Engineer: The target is a bacterial GCN5-related N-acetyltransferase.

Target sequence: MYIRIAIDDDLNALATLFDEYRMCLGRESNLKDCKAFIQARLFENDSVIFLAFKSDVPVGFIQLFPSYSTILLKPLWYFDDLFVLEDYRGSGIATALVAKAKELADEAQVVAVRRDNIEGEGFLLI

Starting minibinder: SARNRRYKRAVRKLVPIVYRLGLKDKEPRDFIVDGVPIRVFVDGERIAFIIGLRVYPVRRTPR

The two are predicted to dock like this:
């Protein structure tokens, strides 16, 4: 297993994983719109995506978005999108994806938060 | 956006310099290019150029 930041050459691998992720959440397959969405994110550099591979097969991803917290009065990266293909779950891939995202956030000197952080930072639903 | 176009230009100028320097894995290094502060972080076969909340990843080796 290895994990690396995604680049524009990864468009097709990402689109396939995004389509699977969306279908797991109840959306219809829409590979064309997944490709367009990812291409825009890579072109604008307005998200950070890590890919996980098993035996050179893309098996999961994490996506981080720049955002701001009024409560913290800080810019931050937050992640809401964390996905591992069902057949590859339970082997530490999701944990490794989170660890890679945190490593980059530390190097970038950006606070990284998860949506399920219940200390009131990224979880206040209004 | 105009800001992102400016940042991309600065990164493009810095890429060949970083390639020639041969930076060590996971040792961040700071540069200023055309007034843009850029942190460079090498992670295996990828290099991340970091400007604020934006990240500009490239292959560690030229295409």
């Amino acid at each position: 297993m290895y994990i690396r930041i995604a680049i524009d050459d990864d468009l097709n691998a990402l689109a396939t994983l995004f389509d699977e992720y969306r279908m797991c959440l109840g959306r219809e397959s829409n590979l064309k719109d997944c490709k367009a969405f990812i291409q825009a994110r890579l072109f604008e550099n307005d998200s950070v995506i890590f890919l996980a591979f098993k035996s050179d097969v893309p098996v999961g991803f994490i996506q981080l978005f720049p955002s701001y917290s009024t409560i913290l009065l800080k810019p931050l990266w937050y992640f809401d999108d964390l996905f591992v293909l069902e057949d590859y779950r339970g082997s530490g891939i999701a944990t490794a994806l989170v660890a890679k995202a945190k490593e980059l956030a530390d190097e970038a000197q950006v606070v990284a938060v998860r949506r399920d952080n219940i200390e009131g930072e990224g979880f206040l639903l209004i | 956006s105009a800001r992102n176009r400016r940042y991309k230009r600065a990164v493009r100028k810095l890429v060949p310099i970083v390639y020639r320097l041969g930076l060590k894995d996971k040792e961040p290094r700071d540069f200023i290019v055309d007034g843009v502060p850029i942190r460079v972080f090498v992670d295996g076969e990828r290099i991340a150029f970091i400007i604020g909340l934006r990240v500009y990843p490239v292959r560690r080796t030229p295409r």

Analyst: All the structures and binding outcomes here are computed predictions, not measurements.

Engineer: Does Val58→Pro in the binder raise, lower or preserve binding?

Analyst: It lowers predicted binding sharply. Either side chain only grazes the target's Ile7, though elsewhere the binder's Lys26 loses its salt bridge to the target's Glu103. Proline lacks a backbone NH and may disturb this fourth strand. The starting design remains the incumbent.

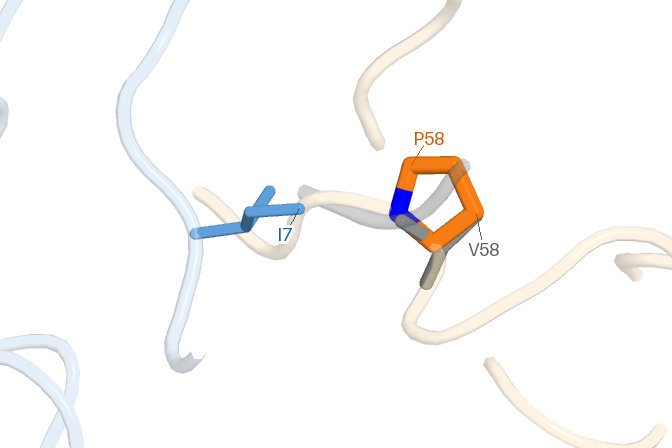
Val58→Pro beside the target's Ile7, with the old side chain gray, the new one orange and target residues blue. Here and below, any dashes link polar atoms that lie close in one sampled model; the discussion ignores those that don't recur across predictions.

Engineer: Is Pro28→Arg + Phe41→Tyr expected to be affinity-enhancing or affinity-reducing?

Analyst: Expected to be enhancing, and this mutant becomes the incumbent. On the first strand, proline merely rests against the target's Glu107, while arginine forms a salt bridge with it. On the second, tyrosine keeps phenylalanine's contact with Glu107, gives up the target's Leu104, and hydrogen-bonds to its Glu103. Both changes plausibly suit this acidic helix face, but neither can be credited alone.

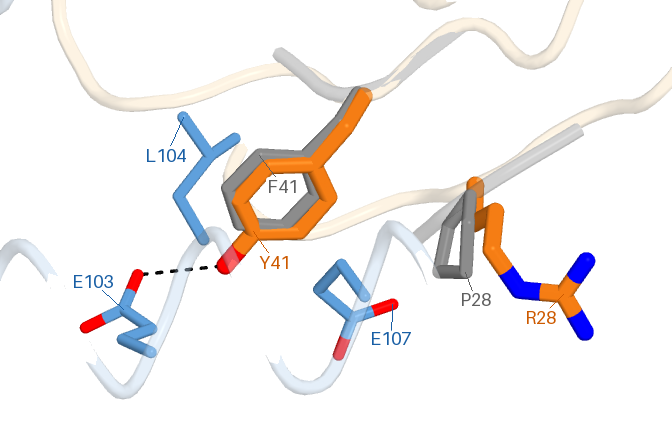
Pro28→Arg + Phe41→Tyr with the target's Glu103, Leu104 and Glu107.

Engineer: Which direction does binding move with Ile50→Gln + Leu53→Tyr?

Analyst: Far downward in the prediction, and the model cannot place the binder reliably. In the incumbent, Ile50 on the third strand meets the target's Ala108, and Leu53 in the following loop nestles among the target's Pro66, Tyr68, Pro75 and Val110. Added polarity or added bulk could be responsible; there are no dependable new contacts to tell us.

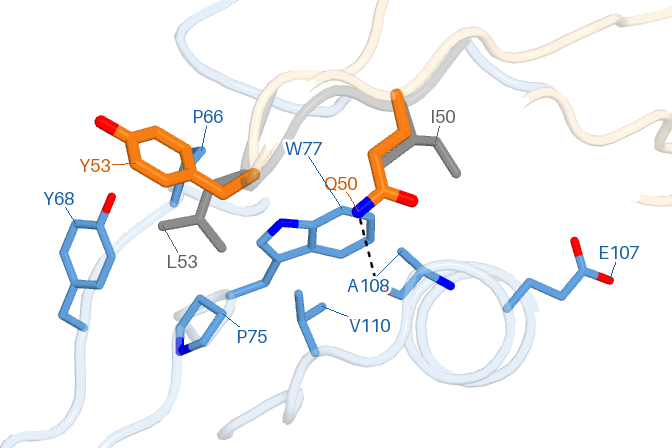
Ile50→Gln + Leu53→Tyr with the target's Pro66, Tyr68, Pro75, Ala108 and Val110.

Engineer: Does Ala48→Leu + Ile50→Val make the binder less effective?

Analyst: No, it is predicted to be about equally effective, so the incumbent stays. On the third strand, alanine only brushes the target's Leu104, whereas leucine reaches its Ile5. Valine keeps isoleucine's contact with the target's Ala108. The binder's Arg46, however, stops lying against the target's Arg4, Ile5 and Ile7, so gains and losses may cancel.

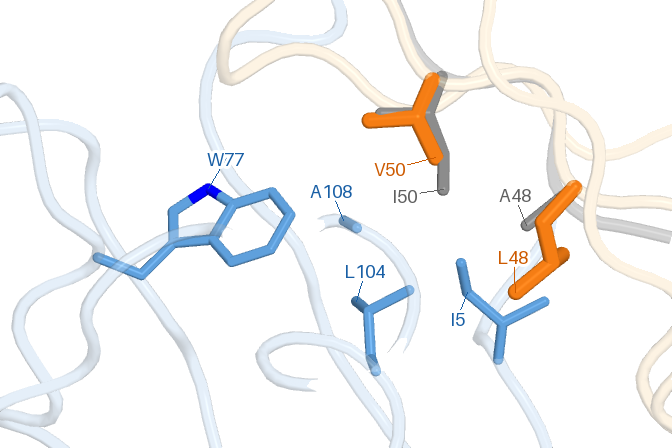
Ala48→Leu + Ile50→Val with the target's Ile5, Leu104 and Ala108.

Engineer: Is Tyr56→Pro an upgrade?

Analyst: No, a large predicted downgrade, with no trustworthy placement of the binder. The tyrosine lies against the target's Asn45, and the binder's neighboring Val55 makes a backbone hydrogen bond to that same residue. Proline removes the aromatic ring and probably distorts this part of the fourth strand.

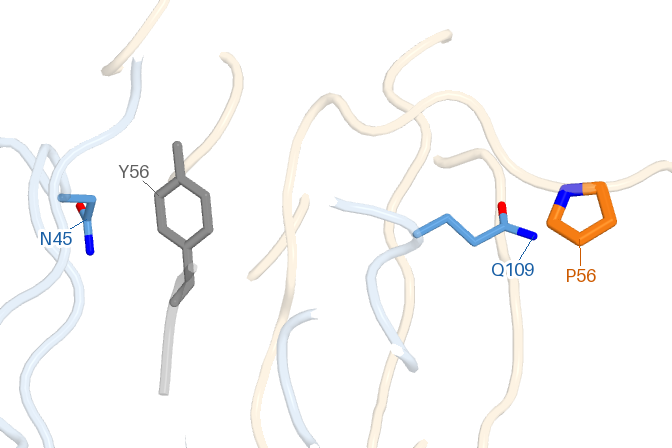
Tyr56→Pro laid onto the earlier design's pose, with the target's Asn45 and Gln109.

Engineer: Does Val55→Tyr raise, lower or preserve binding?

Analyst: It lowers predicted binding greatly. Valine sits against the target's Val48 and Trp77. Tyrosine keeps those, extends to its Ile5, Leu104 and Ala108, and hydrogen-bonds to the Leu104 backbone. But the binder's Leu53 loses its backbone hydrogen bond to Trp77. The ring may be wedging the neighboring loop out of position.

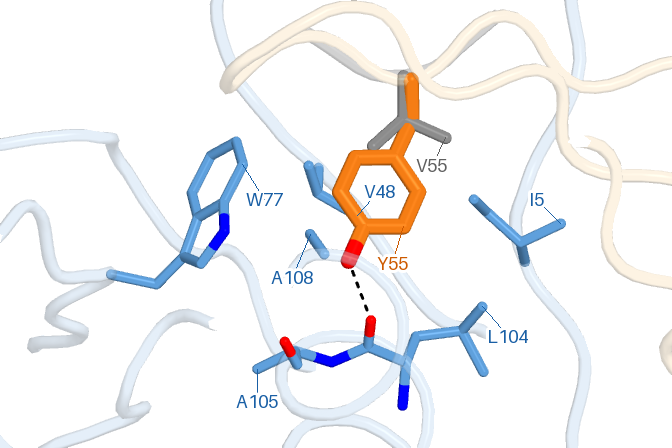
Val55→Tyr among the target's Ile5, Val48, Trp77, Leu104 and Ala108.

Engineer: Is Pro57→Ile expected to enhance or reduce affinity?

Analyst: Expected to reduce it substantially. Both residues touch the target's Ile5 and Ile7 from the fourth strand. The binder's Arg46 loses its contacts there, but that also happens with Ala48→Leu + Ile50→Val at no net cost, so contacts explain little. Proline's compact, rigid ring may hold a useful backbone shape.

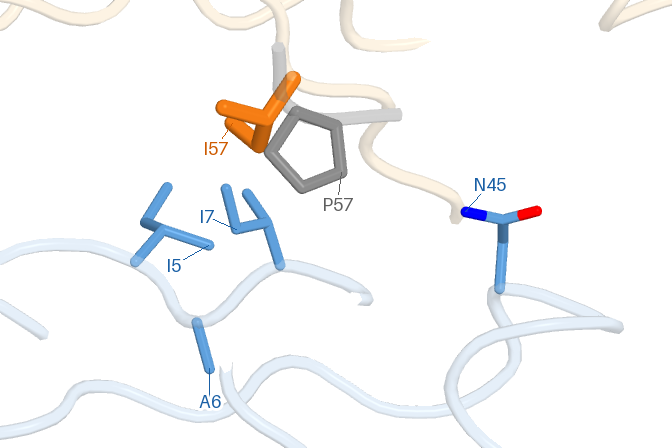
Pro57→Ile beside the target's Ile5 and Ile7.

Engineer: Which way does binding move with Leu53→Gln?

Analyst: Upward, by prediction, making this the incumbent. Glutamine gives up the target's Val110 but keeps leucine's contacts with Pro66, Tyr68 and Pro75, and its backbone bond to Trp77. It adds hydrogen bonds to the target's Tyr68 and to the backbone of Ser67 and Leu76. The site apparently offers polar partners that an amide can satisfy and leucine cannot.

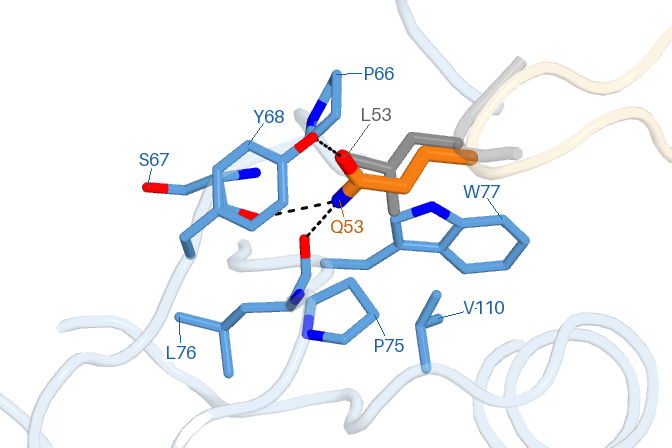
Leu53→Gln with the target's Pro66, Ser67, Tyr68, Pro75, Leu76 and Trp77.

Engineer: Does Asp43→Phe render the binder less effective?

Analyst: No, it is predicted to be more effective, and it takes over as incumbent. The aspartate, on the second strand, has a salt bridge to the target's Lys100 but sits near the like-charged Glu103. Phenylalanine lies against both and reaches the target's Ile5, Phe50 and Leu104. The binder's Arg46 also gains a hydrogen bond to the Ile5 backbone and a salt bridge to the target's Asp10. Covering hydrophobic surface and removing repulsion likely outweigh the lost ion pair.

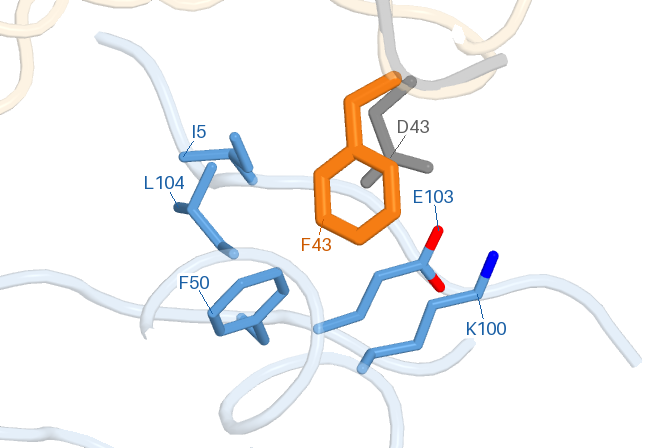
Asp43→Phe with the target's Ile5, Phe50, Lys100, Glu103 and Leu104.

Engineer: On this incumbent, is Val55→Tyr an upgrade?

Analyst: No, again a steep predicted downgrade. Valine now touches the target's Leu104 as well as Val48 and Trp77. Tyrosine adds the target's Ala108 and a hydrogen bond to the Leu104 backbone, but binder residue 53 again loses its backbone bond to Trp77. The repeat suggests that the ring is too large here, whatever contacts it adds.

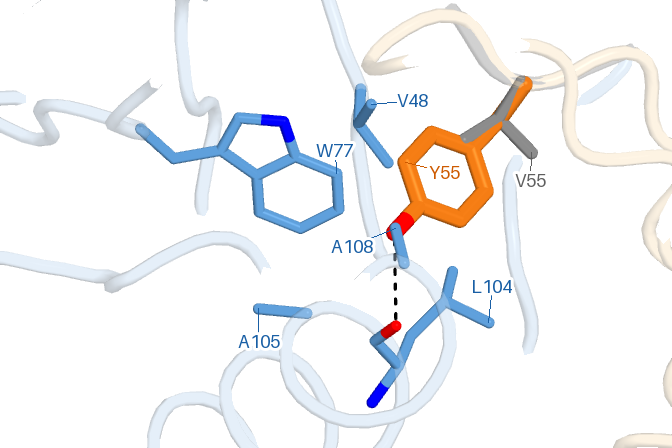
Val55→Tyr with the target's Val48, Trp77, Leu104 and Ala108.

Engineer: Does Ile50→His raise, lower or preserve binding?

Analyst: It lowers it, according to the model. Isoleucine lies against the target's Glu107 and Ala108, while histidine shifts to Leu104 and Ala108. The binder's Asn4 also loses its hydrogen bond to the target's Asn45. A flat, polar ring may fit this helix surface less well than a branched aliphatic group.

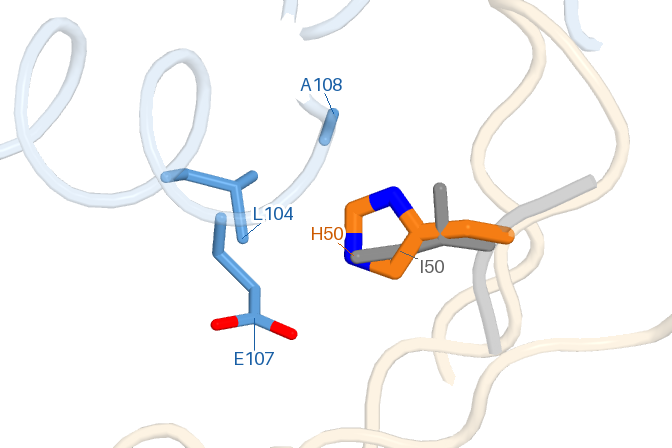
Ile50→His beside the target's Leu104, Glu107 and Ala108.

Engineer: Is Glu45→Lys + Gln53→Glu expected to be enhancing or reducing?

Analyst: Expected to be strongly reducing. The binder's Glu45, in a loop, scarcely reaches the target's Arg4; lysine touches the target's Tyr2 but brings positive charge near that arginine. At binder position 53, glutamate loses the target's Pro75 and the hydrogen bonds to the Ser67 and Leu76 backbone, plausibly because it lacks the amide's donor group. Either mutation could contribute.

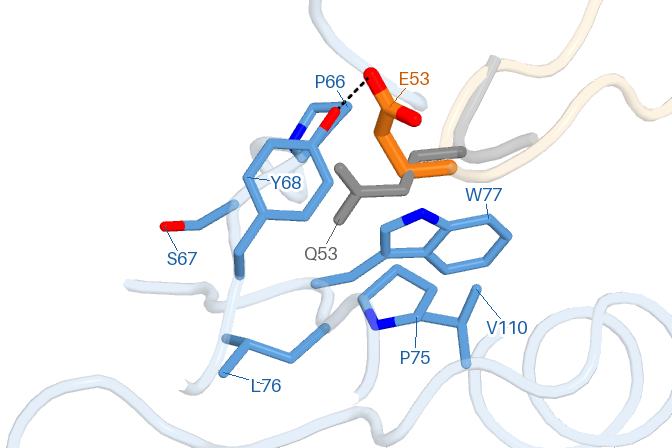
Gln53→Glu with the target's Ser67, Tyr68, Pro75, Leu76 and Trp77.

Engineer: Which direction does binding move with Glu45→Tyr?

Analyst: Nowhere; the prediction stays about flat, and the incumbent holds. Tyrosine rests on the target's Tyr2 and Arg4, where glutamate makes almost no contact. This looks like a peripheral position that needs no negative charge and gains little from extra coverage.

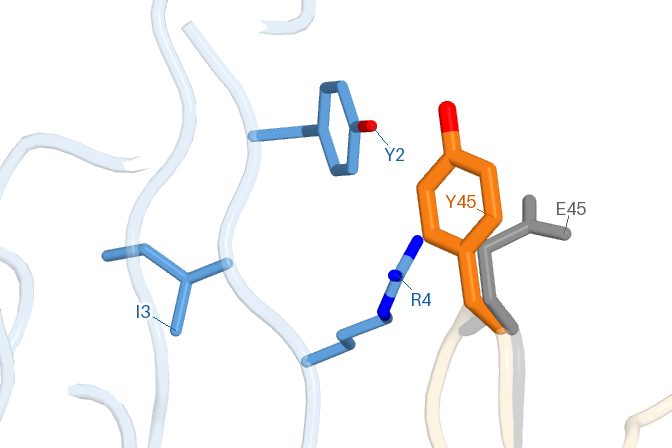
Glu45→Tyr beside the target's Tyr2 and Arg4.

Engineer: Does Ile50→Tyr make the binder less effective?

Analyst: Yes, far less effective in the prediction. Tyrosine keeps the target's Glu107 and Ala108, and both touches Leu104 and hydrogen-bonds to its backbone. As with histidine, though, the binder's Asn4 loses its bond to the target's Asn45. The larger ring fares worse, which suggests limited room.

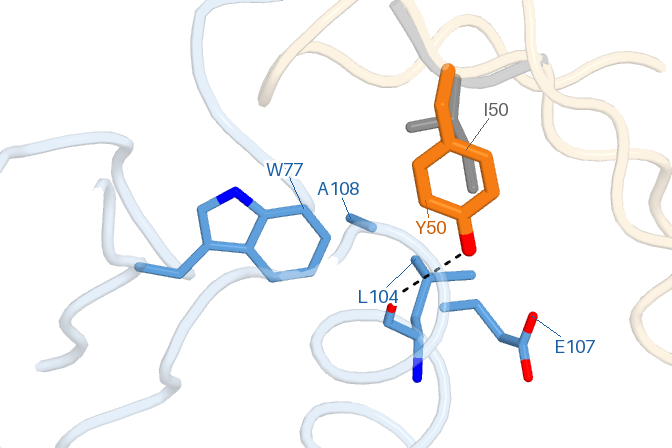
Ile50→Tyr against the target's Leu104, Glu107 and Ala108.

Engineer: Is Arg28→Lys an upgrade?

Analyst: No, more of a predicted sidegrade, so arginine stays. Lysine preserves the salt bridge to the target's Glu107 and lies against it, while the binder's Arg39 loses its hydrogen bond to that residue's backbone. Either positive side chain seems to serve.

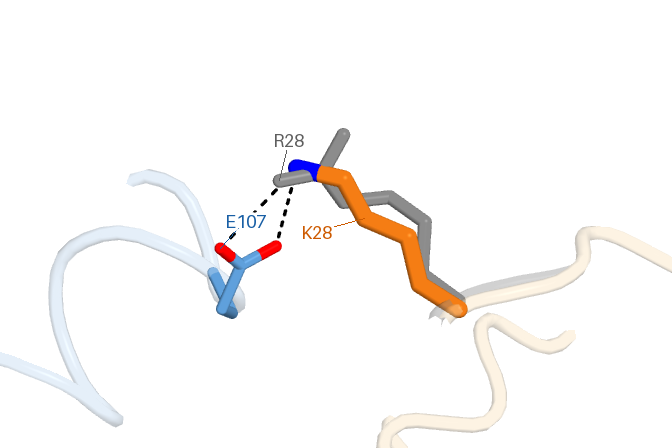
Arg28→Lys beside the target's Glu107.

Engineer: Does Asn4→His + Pro57→Tyr raise, lower or preserve binding?

Analyst: It lowers predicted binding considerably. On the binder's first helix, histidine keeps asparagine's hydrogen bond to the target's Glu44 backbone and trades the one to Asn45 for one to the target's Phe43 backbone, which the binder's Lys8 loses. Tyrosine keeps proline's contact with the target's Ile5 but loses Ile7, and the binder's Arg46 loses its bond to the Ile5 backbone. Given Pro57→Ile, losing proline is a reasonable suspect, though this mutant doesn't isolate it.

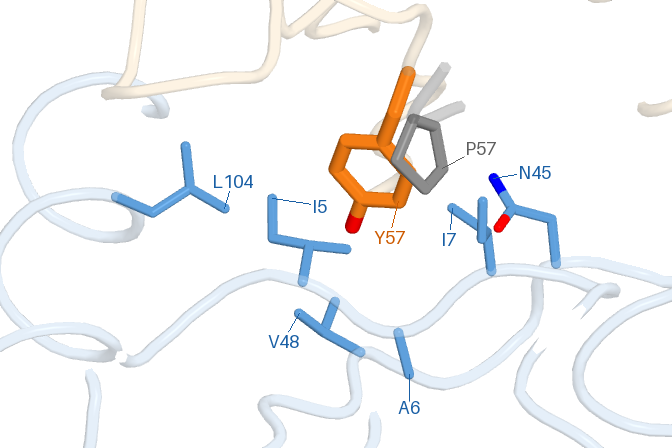
Pro57→Tyr with the target's Ile5, Ile7 and Asn45.

Engineer: Which design is best overall?

Analyst: The one carrying Pro28→Arg + Phe41→Tyr + Leu53→Gln + Asp43→Phe. It is predicted to bind far better than the start, with a confidently modelled interface.

Final sequence: SARNRRYKRAVRKLVPIVYRLGLKDKERRDFIVDGVPIRVYVFGERIAFIIGQRVYPVRRTPR

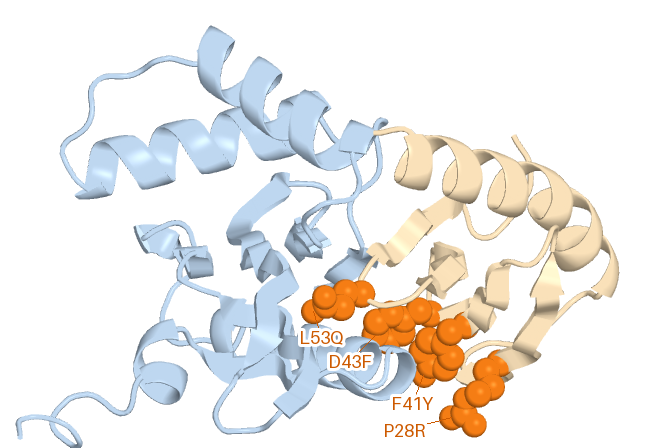
The whole final complex, with the target pale blue, the binder pale orange and the side chains that differ from the start as orange spheres.

Engineer: What does this target want from a binder?

Analyst: The predictions favor a neutral amide at binder position 53, bonding to the target's Ser67, Tyr68 and Leu76, and phenylalanine at 43, covering the patch around the target's Ile5, Phe50 and Leu104. Facing the target's Glu103 and Glu107, they favor tyrosine at 41 together with arginine or lysine at 28. Binder positions 50 and 55 appear to need compact, branched aliphatic side chains, and Tyr56 and Pro57 are best kept against the target's Asn45, Ile5 and Ile7.

They disfavor rings at binder positions 50 and 55, even when these add contacts, and proline at 56 or 58. Glutamate or tyrosine at 53 and lysine at 45 are also suspect, though each appears only alongside another mutation.